Edits to an antibody Fv against Clostridium perfringens RNA polymerase subunit omega

The target is DNA-directed RNA polymerase subunit omega from Clostridium perfringens.

Target sequence: MNNSMINPSIVDLLKRVEDRYSLVILSAKRARQIIDGAETFVDVESNKPLTIAINEIDEGFVNYKDTEEK

Starting Fv, numbered sequentially along each chain: VH: QVQLQQSGPRLVRPSQTLSLTCAISGDSVSSSDSDWSWIRQSPSRGLEWLGRTSYRSTRKDDYAVSVKSRITVNPDTSRNQFTLQLNSVTPEDTALYYCARRGPGIGGPRPALDYWGQGTLVTVSS VL: QSALTQPASVSGSPGQSITISCTGTSSDIGNNDFVSWYQQHPDKAPKVLLYEVSERPSGVSSRFSGSKSGNTASLTISGLQAEDQADYHCSSVASGRDFVFGGGTKLTVL

Predicted complex (target, then binder):
Amino acid sequence: MNNSMINPSIVDLLKRVEDRYSLVILSAKRARQIIDGAETFVDVESNKPLTIAINEIDEGFVNYKDTEEK
Amino acid sequence: QVQLQQSGPRLVRPSQTLSLTCAISGDSVSSSDSDWSWIRQSPSRGLEWLGRTSYRSTRKDDYAVSVKSRITVNPDTSRNQFTLQLNSVTPEDTALYYCARRGPGIGGPRPALDYWGQGTLVTVSS
Amino acid sequence: QSALTQPASVSGSPGQSITISCTGTSSDIGNNDFVSWYQQHPDKAPKVLLYEVSERPSGVSSRFSGSKSGNTASLTISGLQAEDQADYHCSSVASGRDFVFGGGTKLTVL
């Protein structure tokens, strides 16, 4: 299942966030939420939290405000 | 300034296919920053999202479970429009149909429908 | 069946504040900030009023504000005006990324 990996391009992801540092921070915070059992908002063939998180960012279901700590 | 203009027949007989078109100006149906949805509204069910088409990282279509077996949303990049096809309609598909955009915002696309078409009342009746 | 529950109607007098509630589950409201509100005048398409719980698009009056507590989101309209008489719909994103809507609330300005 080689096409089950969904890897949005850096160019597309940078349209979703301000810069590369923001992208790293947002994806890491979201991935930790997913590890902790948060529900997800994308249909990708991956159970890796970081892969899920970057696809959520690309599809517009995560931004800075969505990853604020509890 | 984004505008969505709907067209299509207003009367469809049961068991036939409902087809509607949404023409886009001020944006592109193939934009990686937006996606394009159909929504319907009836007195008994209110607003009901039906599905969308998207050209984000890959071309992707998503459909509501309630209509998934009968619906297709197709983009047409040459005409800058997208269509709804709903097969095997019944009178319970009678509704006011809207097309809408989920458009870009600061920090990425917003989970909100920011531009809507004018609406098309479709009656399914013999 | 609407995924989100709104009161069928609310009313208020000009100049007052009113609040419209939108209740769901942890999956659609409690654990995310994807709540949006739409205003719909008769014979018109819905117009986005708020997104991400409390954010106002350019051109939307500061009289409209939003909040969320637990599984309930709220739209507050302060300084109620006759032009606010309309239907109000809440929406969110359910797991599996479907948009879901409330049943709608008819606001009457007395």

All structures and binding effects described here are computed rather than measured.

Round 1 combines heavy-chain S57->F and G108->E with light-chain S27->R. The starting design has no reliable placement on the target, so the old residues have no assignable contacts. Introducing these edits is predicted to leave binding equally poor. The placement stays uncertain, and the edits are dropped.

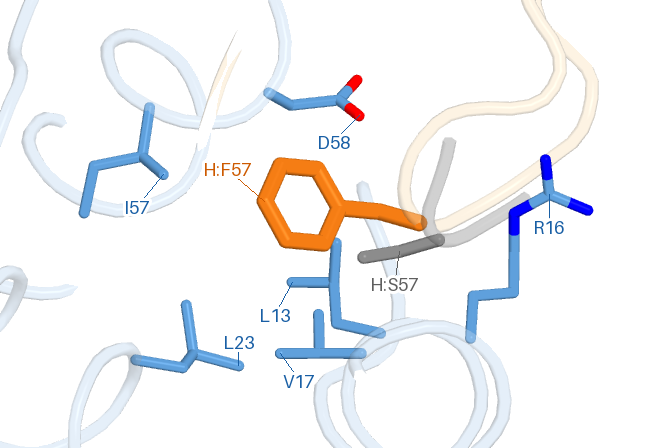
Heavy-chain S57->F near target R16, I57 and D58, with the old binder laid onto the new pose (old side chain gray, new one orange, target residues blue). Only one of the repeated predictions is pictured each time, with dashes for its possible hydrogen bonds; the text goes by what most predictions agree on, which may be fewer bonds.

Round 2 tries heavy-chain R110->F in CDR-H3, again without known contacts. The predicted hold on the target is neither tighter nor looser. No dependable pose emerges, and the starting design stays.

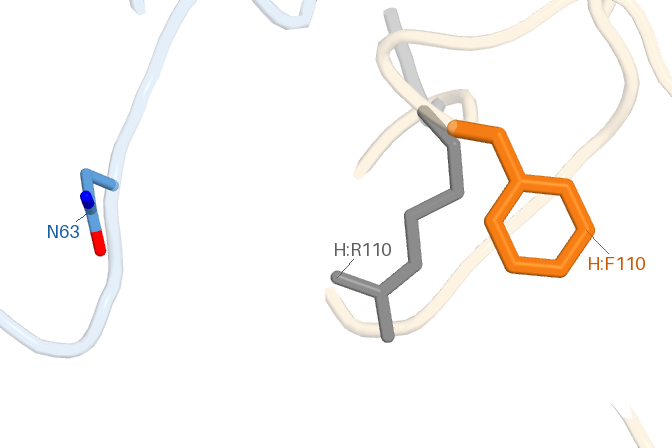
Heavy-chain R110->F beside target N63.

Round 3 makes light-chain V93->M in CDR-L3, where the valine has no defined partner. Prediction places the edit level with the best design so far. The complex remains unresolved, and the valine is retained.

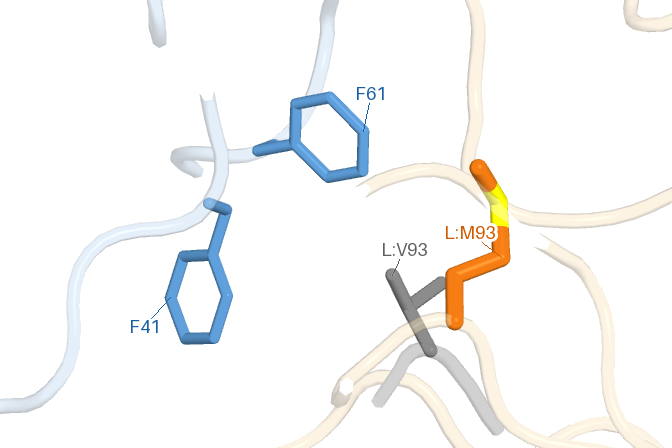
Light-chain V93->M with target F41 and F61.

Round 4 joins heavy-chain P104->V and P111->M in CDR-H3 with light-chain F99->Y in CDR-L3, all at sites without defined contacts. This set tends to improve predicted binding and is carried forward. A credible pose appears, with heavy-chain V104 against target R16 and G60, and heavy-chain M111 against target F61. Light-chain Y99 makes no lasting contact. Removing the prolines may let CDR-H3 fit the target, but no single edit can take the credit.

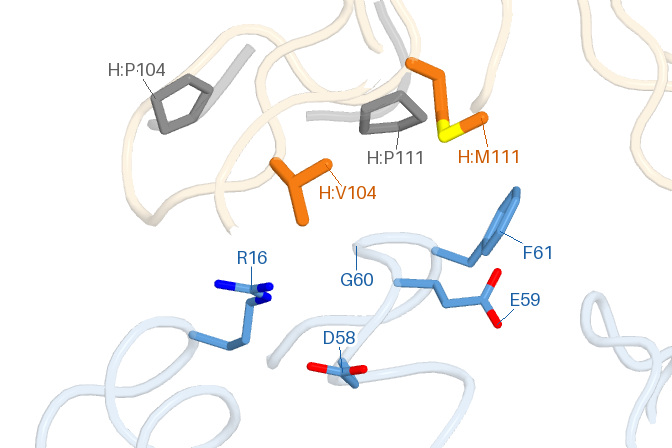
Heavy-chain P104->V and P111->M with target R16, E59, G60 and F61.

Round 5 tests heavy-chain I106->L and M111->P with light-chain N31->G. In CDR-H3, I106 rests on target K15, R16 and V17, and M111 on target F61; N31 in CDR-L1 hydrogen-bonds to target E39. Introducing the edits is expected to leave binding about the same, and they are not kept. The leucine forms a backbone hydrogen bond with target K15 and meets V17, E18 and Y64, the proline still covers F61, and the glycine loses E39. Preserved nonpolar packing may explain the tolerance.

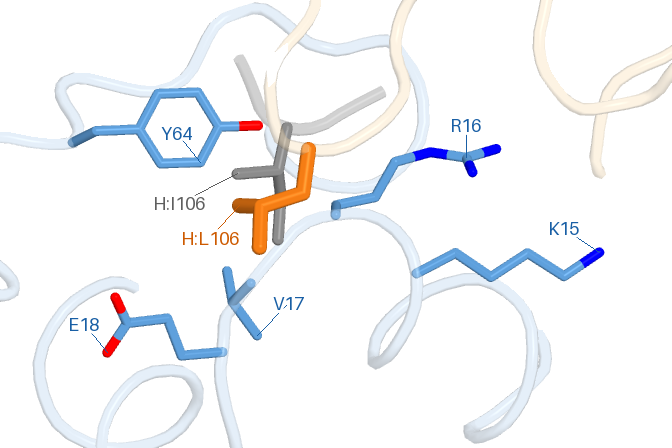
Heavy-chain I106->L among target K15, V17, E18 and Y64.

Round 6 makes heavy-chain R56->P in CDR-H2, where the arginine lies against target E59 and near the like-charged target R16. The predicted hold is looser, so the arginine stays. The variant has no trustworthy pose, possibly because proline distorts the loop backbone.

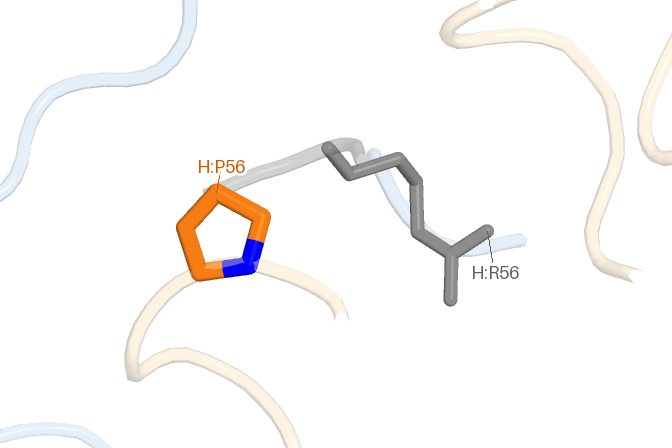
Heavy-chain R56->P, with the old binder laid onto the new pose and no target residue close enough to draw.

Round 7 combines heavy-chain R56->Y, V104->H and R110->N. R56 touches target E59, and V104 touches target R16 and G60. R110 hydrogen-bonds to target N63 and the F61 backbone and forms a salt bridge with D66. Prediction places the set about level with the best design so far, which stands. The tyrosine and histidine keep their predecessors' packing, while the asparagine bonds to the backbone of target G60 and V62. New backbone bonds may offset the loss of salt bridges to target K65, D66 and K70.

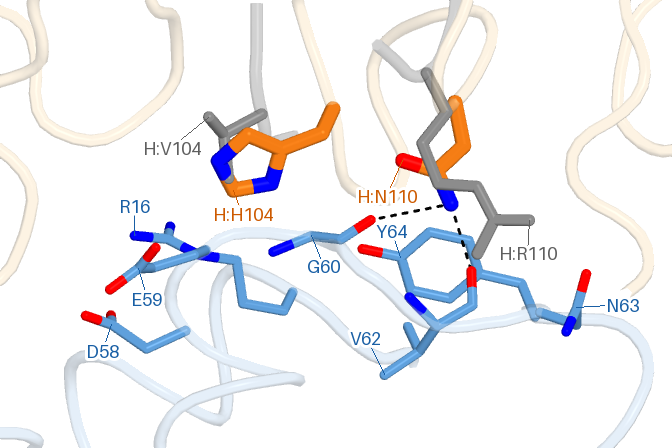
Heavy-chain R110->N and V104->H with target R16, E59, G60, V62 and Y64.

Round 8 tries heavy-chain S57->F alone, at a CDR-H2 serine that only grazes target D58. The edit tends to worsen predicted binding and is dropped. The pose becomes uncertain, which suggests that a bulky ring does not fit here.

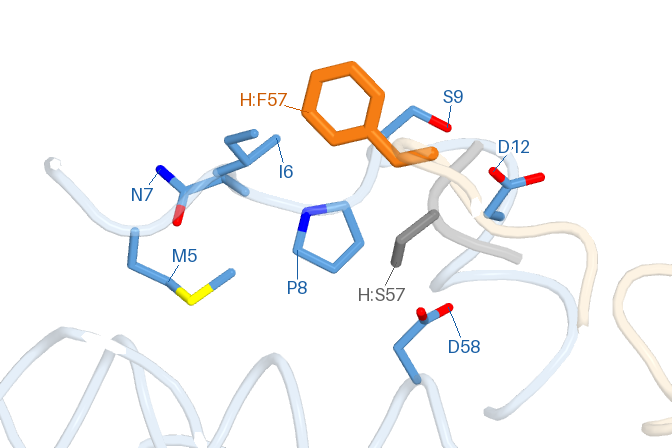
Heavy-chain S57->F near target I6, N7, D12 and D58.

Round 9 makes heavy-chain G108->Y, at a CDR-H3 glycine with no persistent target contact. Introducing it is predicted to raise binding greatly, and it is carried forward. The tyrosine has no persistent contact either. Elsewhere, heavy-chain D33 gains a salt bridge with target K15, while light-chain D33 loses one with target K70. These contacts do not explain so large a gain; replacing a flexible glycine may steady the loop.

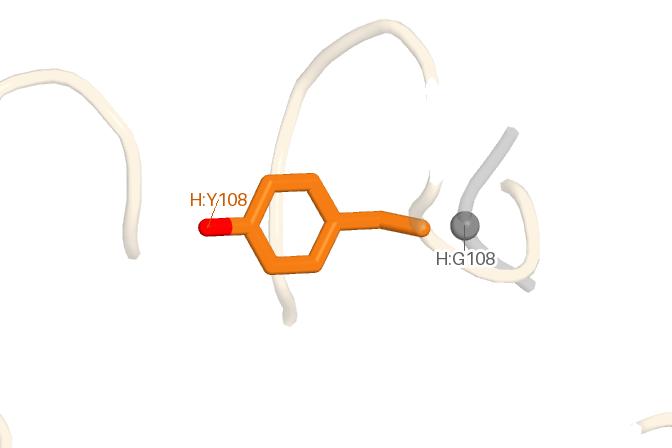
Heavy-chain G108->Y, with no target residue near enough to show.

Round 10 tests heavy-chain M111->G, at the methionine lying on target F61. The predicted hold is far looser, and the edit is discarded. Glycine does not reach the target, and heavy-chain R110 loses its bond to the F61 backbone. Uncovering the aromatic ring probably costs more than is recovered by new salt bridges from heavy-chain R56 and R102 to target E59.

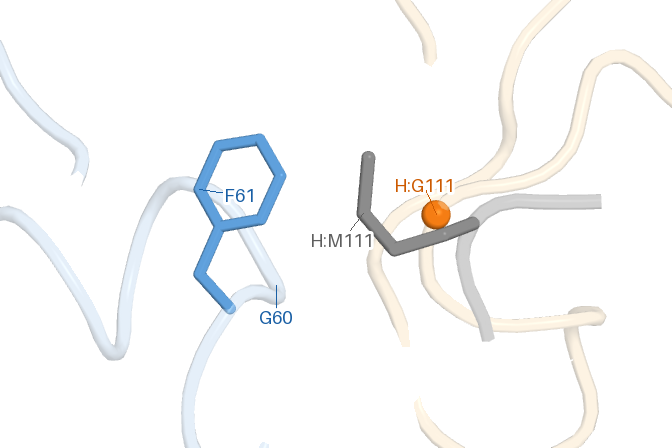
Heavy-chain M111->G beside target G60 and F61.

Round 11 makes heavy-chain I106->D, where the isoleucine now lies along target R16, V17 and E18. Prediction places it below the best design so far, so the isoleucine stays. The aspartate only brushes target R16 and N63. Since leucine is tolerated within the round 5 set, this stretch likely prefers a nonpolar side chain to a short, charged one.

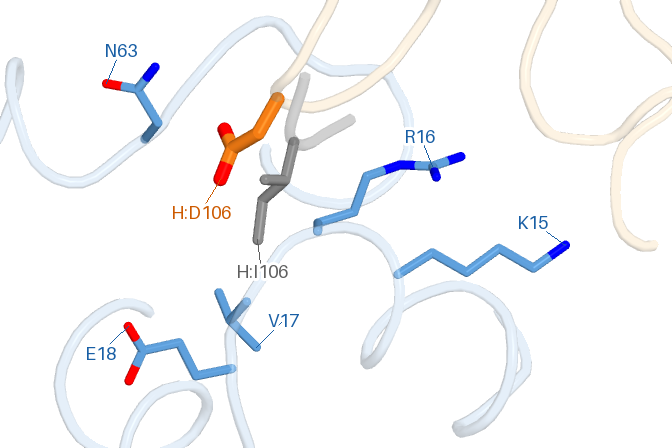
Heavy-chain I106->D with target R16, V17, E18 and N63.

Round 12 tries heavy-chain M111->E, again at the residue covering target F61. The edit tends to worsen modelled binding and is not kept. Glutamate makes only glancing contact with F61. Its length resembles that of methionine, but its charged tip is presumably a poor partner for a nonpolar ring.

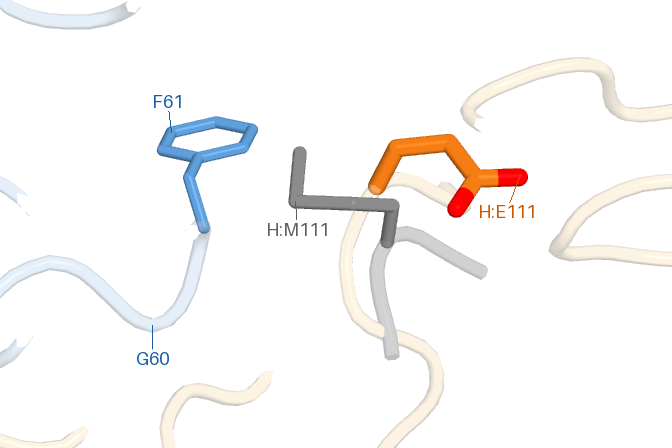
Heavy-chain M111->E beside target G60 and F61.

Round 13 combines heavy-chain G105->Y with light-chain N31->R and R97->I. G105 skims target K15 and R16, and N31 now only skims target E39. R97, in CDR-L3, forms a salt bridge with target E59, bonds to the F41 backbone and lies against F41, V42 and F61. Introducing the edits is predicted to lower binding sharply, and the set is dropped. No reliable pose remains. Losing the well-connected arginine is a plausible cause, as is crowding by the tyrosine, but the round cannot separate them.

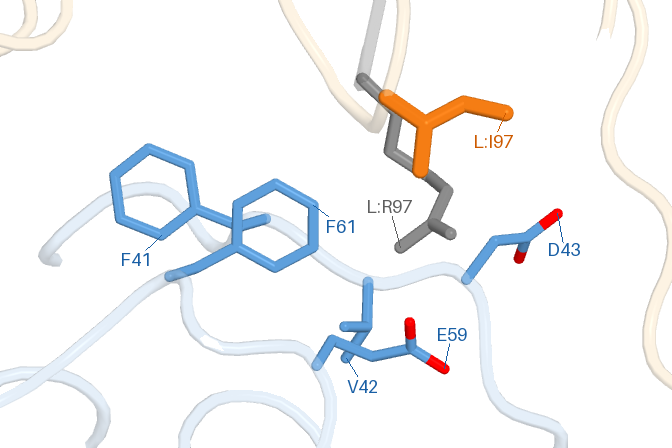
Light-chain R97->I with target F41, V42, E59 and F61.

Round 14 makes heavy-chain M111->I at the contact with target F61. The predicted hold is essentially unchanged, and methionine is retained. Isoleucine also sits on F61. Together with the proline, glycine and glutamate variants, this suggests that nonpolar contact matters more than exact shape.

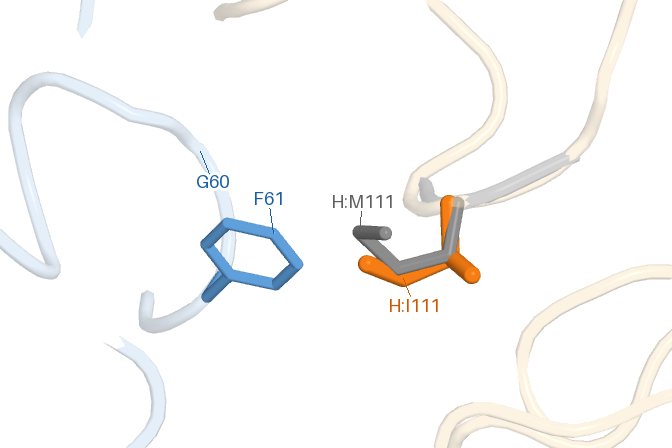
Heavy-chain M111->I beside target G60 and F61.

Round 15 tests heavy-chain R59->F, at a CDR-H2 arginine without a stable target partner. Prediction places it roughly level with the best design so far, and it is not adopted. The phenylalanine just reaches target N2, so the position is probably too peripheral to matter much.

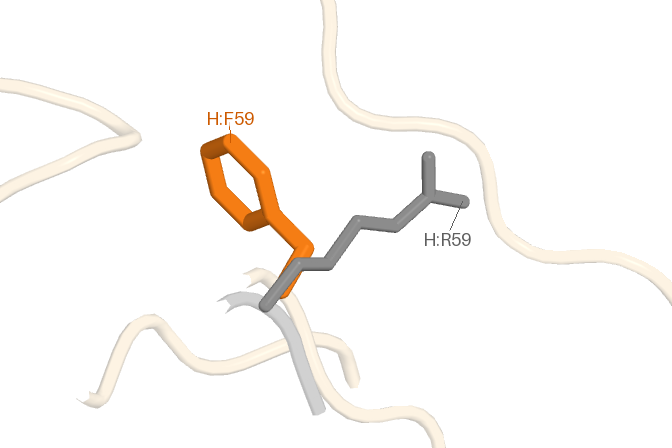
Heavy-chain R59->F, with no target residue within drawing range.

Round 16 tries light-chain N31->R alone, where the asparagine lightly touches target E39. The edit tends to improve predicted binding and is carried forward. The arginine forms a salt bridge with target E39 and rests against E39 and F41, although light-chain R97 gives up its packing on F41. Longer reach and a complementary charge likely explain the gain, which also points to the other edits as the source of the loss in round 13.

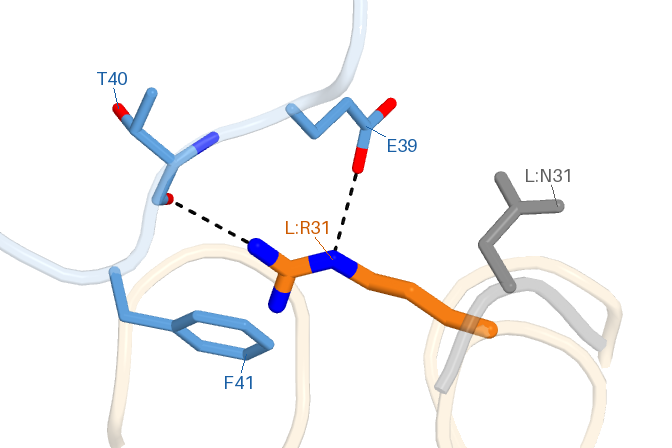
Light-chain N31->R with target E39, T40 and F41.

Round 17 joins heavy-chain R110->E with light-chain R31->F and G96->F. R110 engages target F61, N63 and D66, R31 engages target E39 and F41, and G96 in CDR-L3 grazes target F41. Introducing the set is expected to lower binding greatly, and it is discarded. The binder can no longer be placed with confidence. Removing the positive partners of target D66 and E39 may be responsible, though added bulk could also contribute.

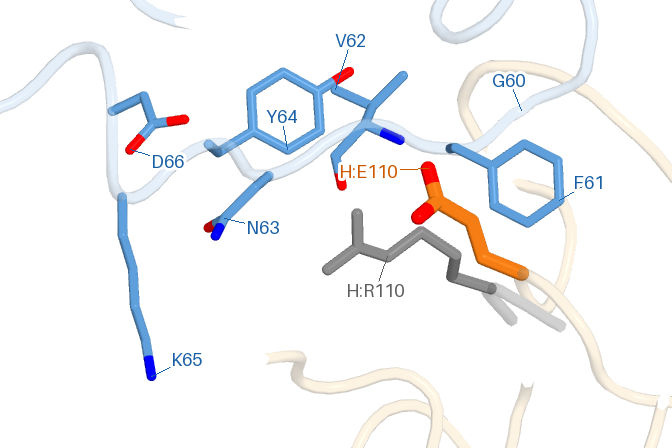
Heavy-chain R110->E near target F61, N63 and D66.

Round 18 makes heavy-chain R110->Y alone, replacing the arginine that bonds to target F61 and N63 and pairs with D66. The predicted hold is far looser, so the arginine stays. The tyrosine lies along target G60 to N63 and bonds to the backbone there, but the salt bridge is gone. Heavy-chain S32 also loses target D12, and light-chain F34 loses target F61. Because asparagine is tolerated within the round 7 set, lost charge may not be the whole reason; the large ring may also shift the binder.

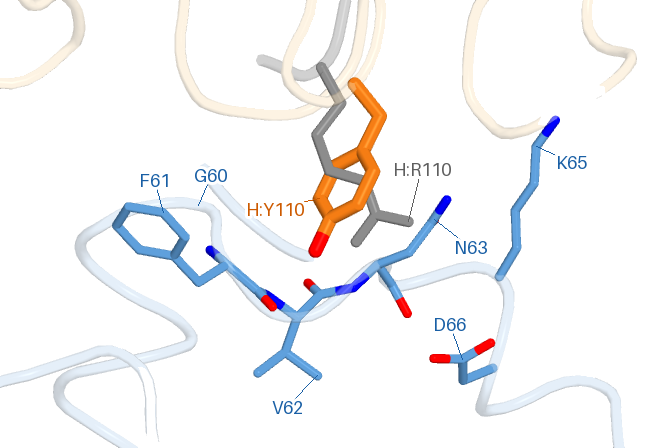
Heavy-chain R110->Y with target F61, V62, N63 and D66.

The best design overall comes from round 16 and carries heavy-chain P104->V, G108->Y and P111->M with light-chain N31->R and F99->Y. It is predicted to bind far better than the start, with moderate confidence in the modelled interface.

Final sequence: VH: QVQLQQSGPRLVRPSQTLSLTCAISGDSVSSSDSDWSWIRQSPSRGLEWLGRTSYRSTRKDDYAVSVKSRITVNPDTSRNQFTLQLNSVTPEDTALYYCARRGVGIGYPRMALDYWGQGTLVTVSS VL: QSALTQPASVSGSPGQSITISCTGTSSDIGRNDFVSWYQQHPDKAPKVLLYEVSERPSGVSSRFSGSKSGNTASLTISGLQAEDQADYHCSSVASGRDYVFGGGTKLTVL

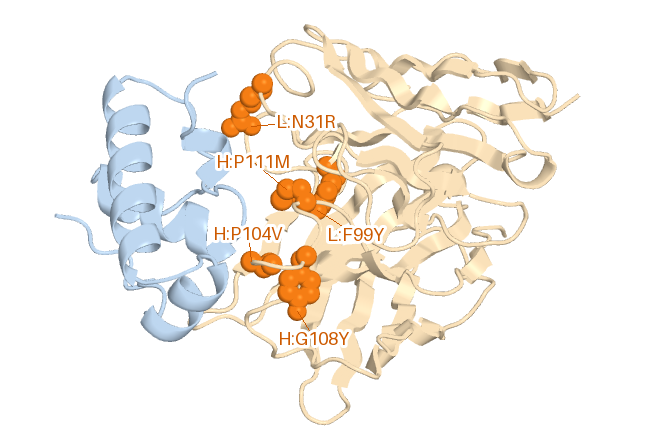
The whole final complex, with the target pale blue, the binder pale orange and side chains that differ from the start as orange spheres.

Against this target, the predictions favor nonpolar packing surrounded by complementary charges. Heavy-chain 111 does best with a nonpolar side chain, such as methionine or isoleucine, on target F61, and heavy-chain 106 with an aliphatic one along target R16 to E18. Heavy-chain V104 packs nearby, and tyrosine is strongly favored over glycine at heavy-chain 108 despite lacking a steady contact. Arginines at light-chain 31, light-chain 97 and heavy-chain 110 pair with target E39, E59 and D66, respectively. The untested acidic residues heavy-chain D33 and light-chain E52 and E55 supply partners for target K15, R16 and K65.

The predictions disfavor glycine or glutamate at heavy-chain 111, aspartate at heavy-chain 106, tyrosine at heavy-chain 110, proline at heavy-chain 56 and phenylalanine at heavy-chain 57. Replacing light-chain R97 or reversing the charge at heavy-chain 110 also looks risky, although that evidence comes only from combined edits.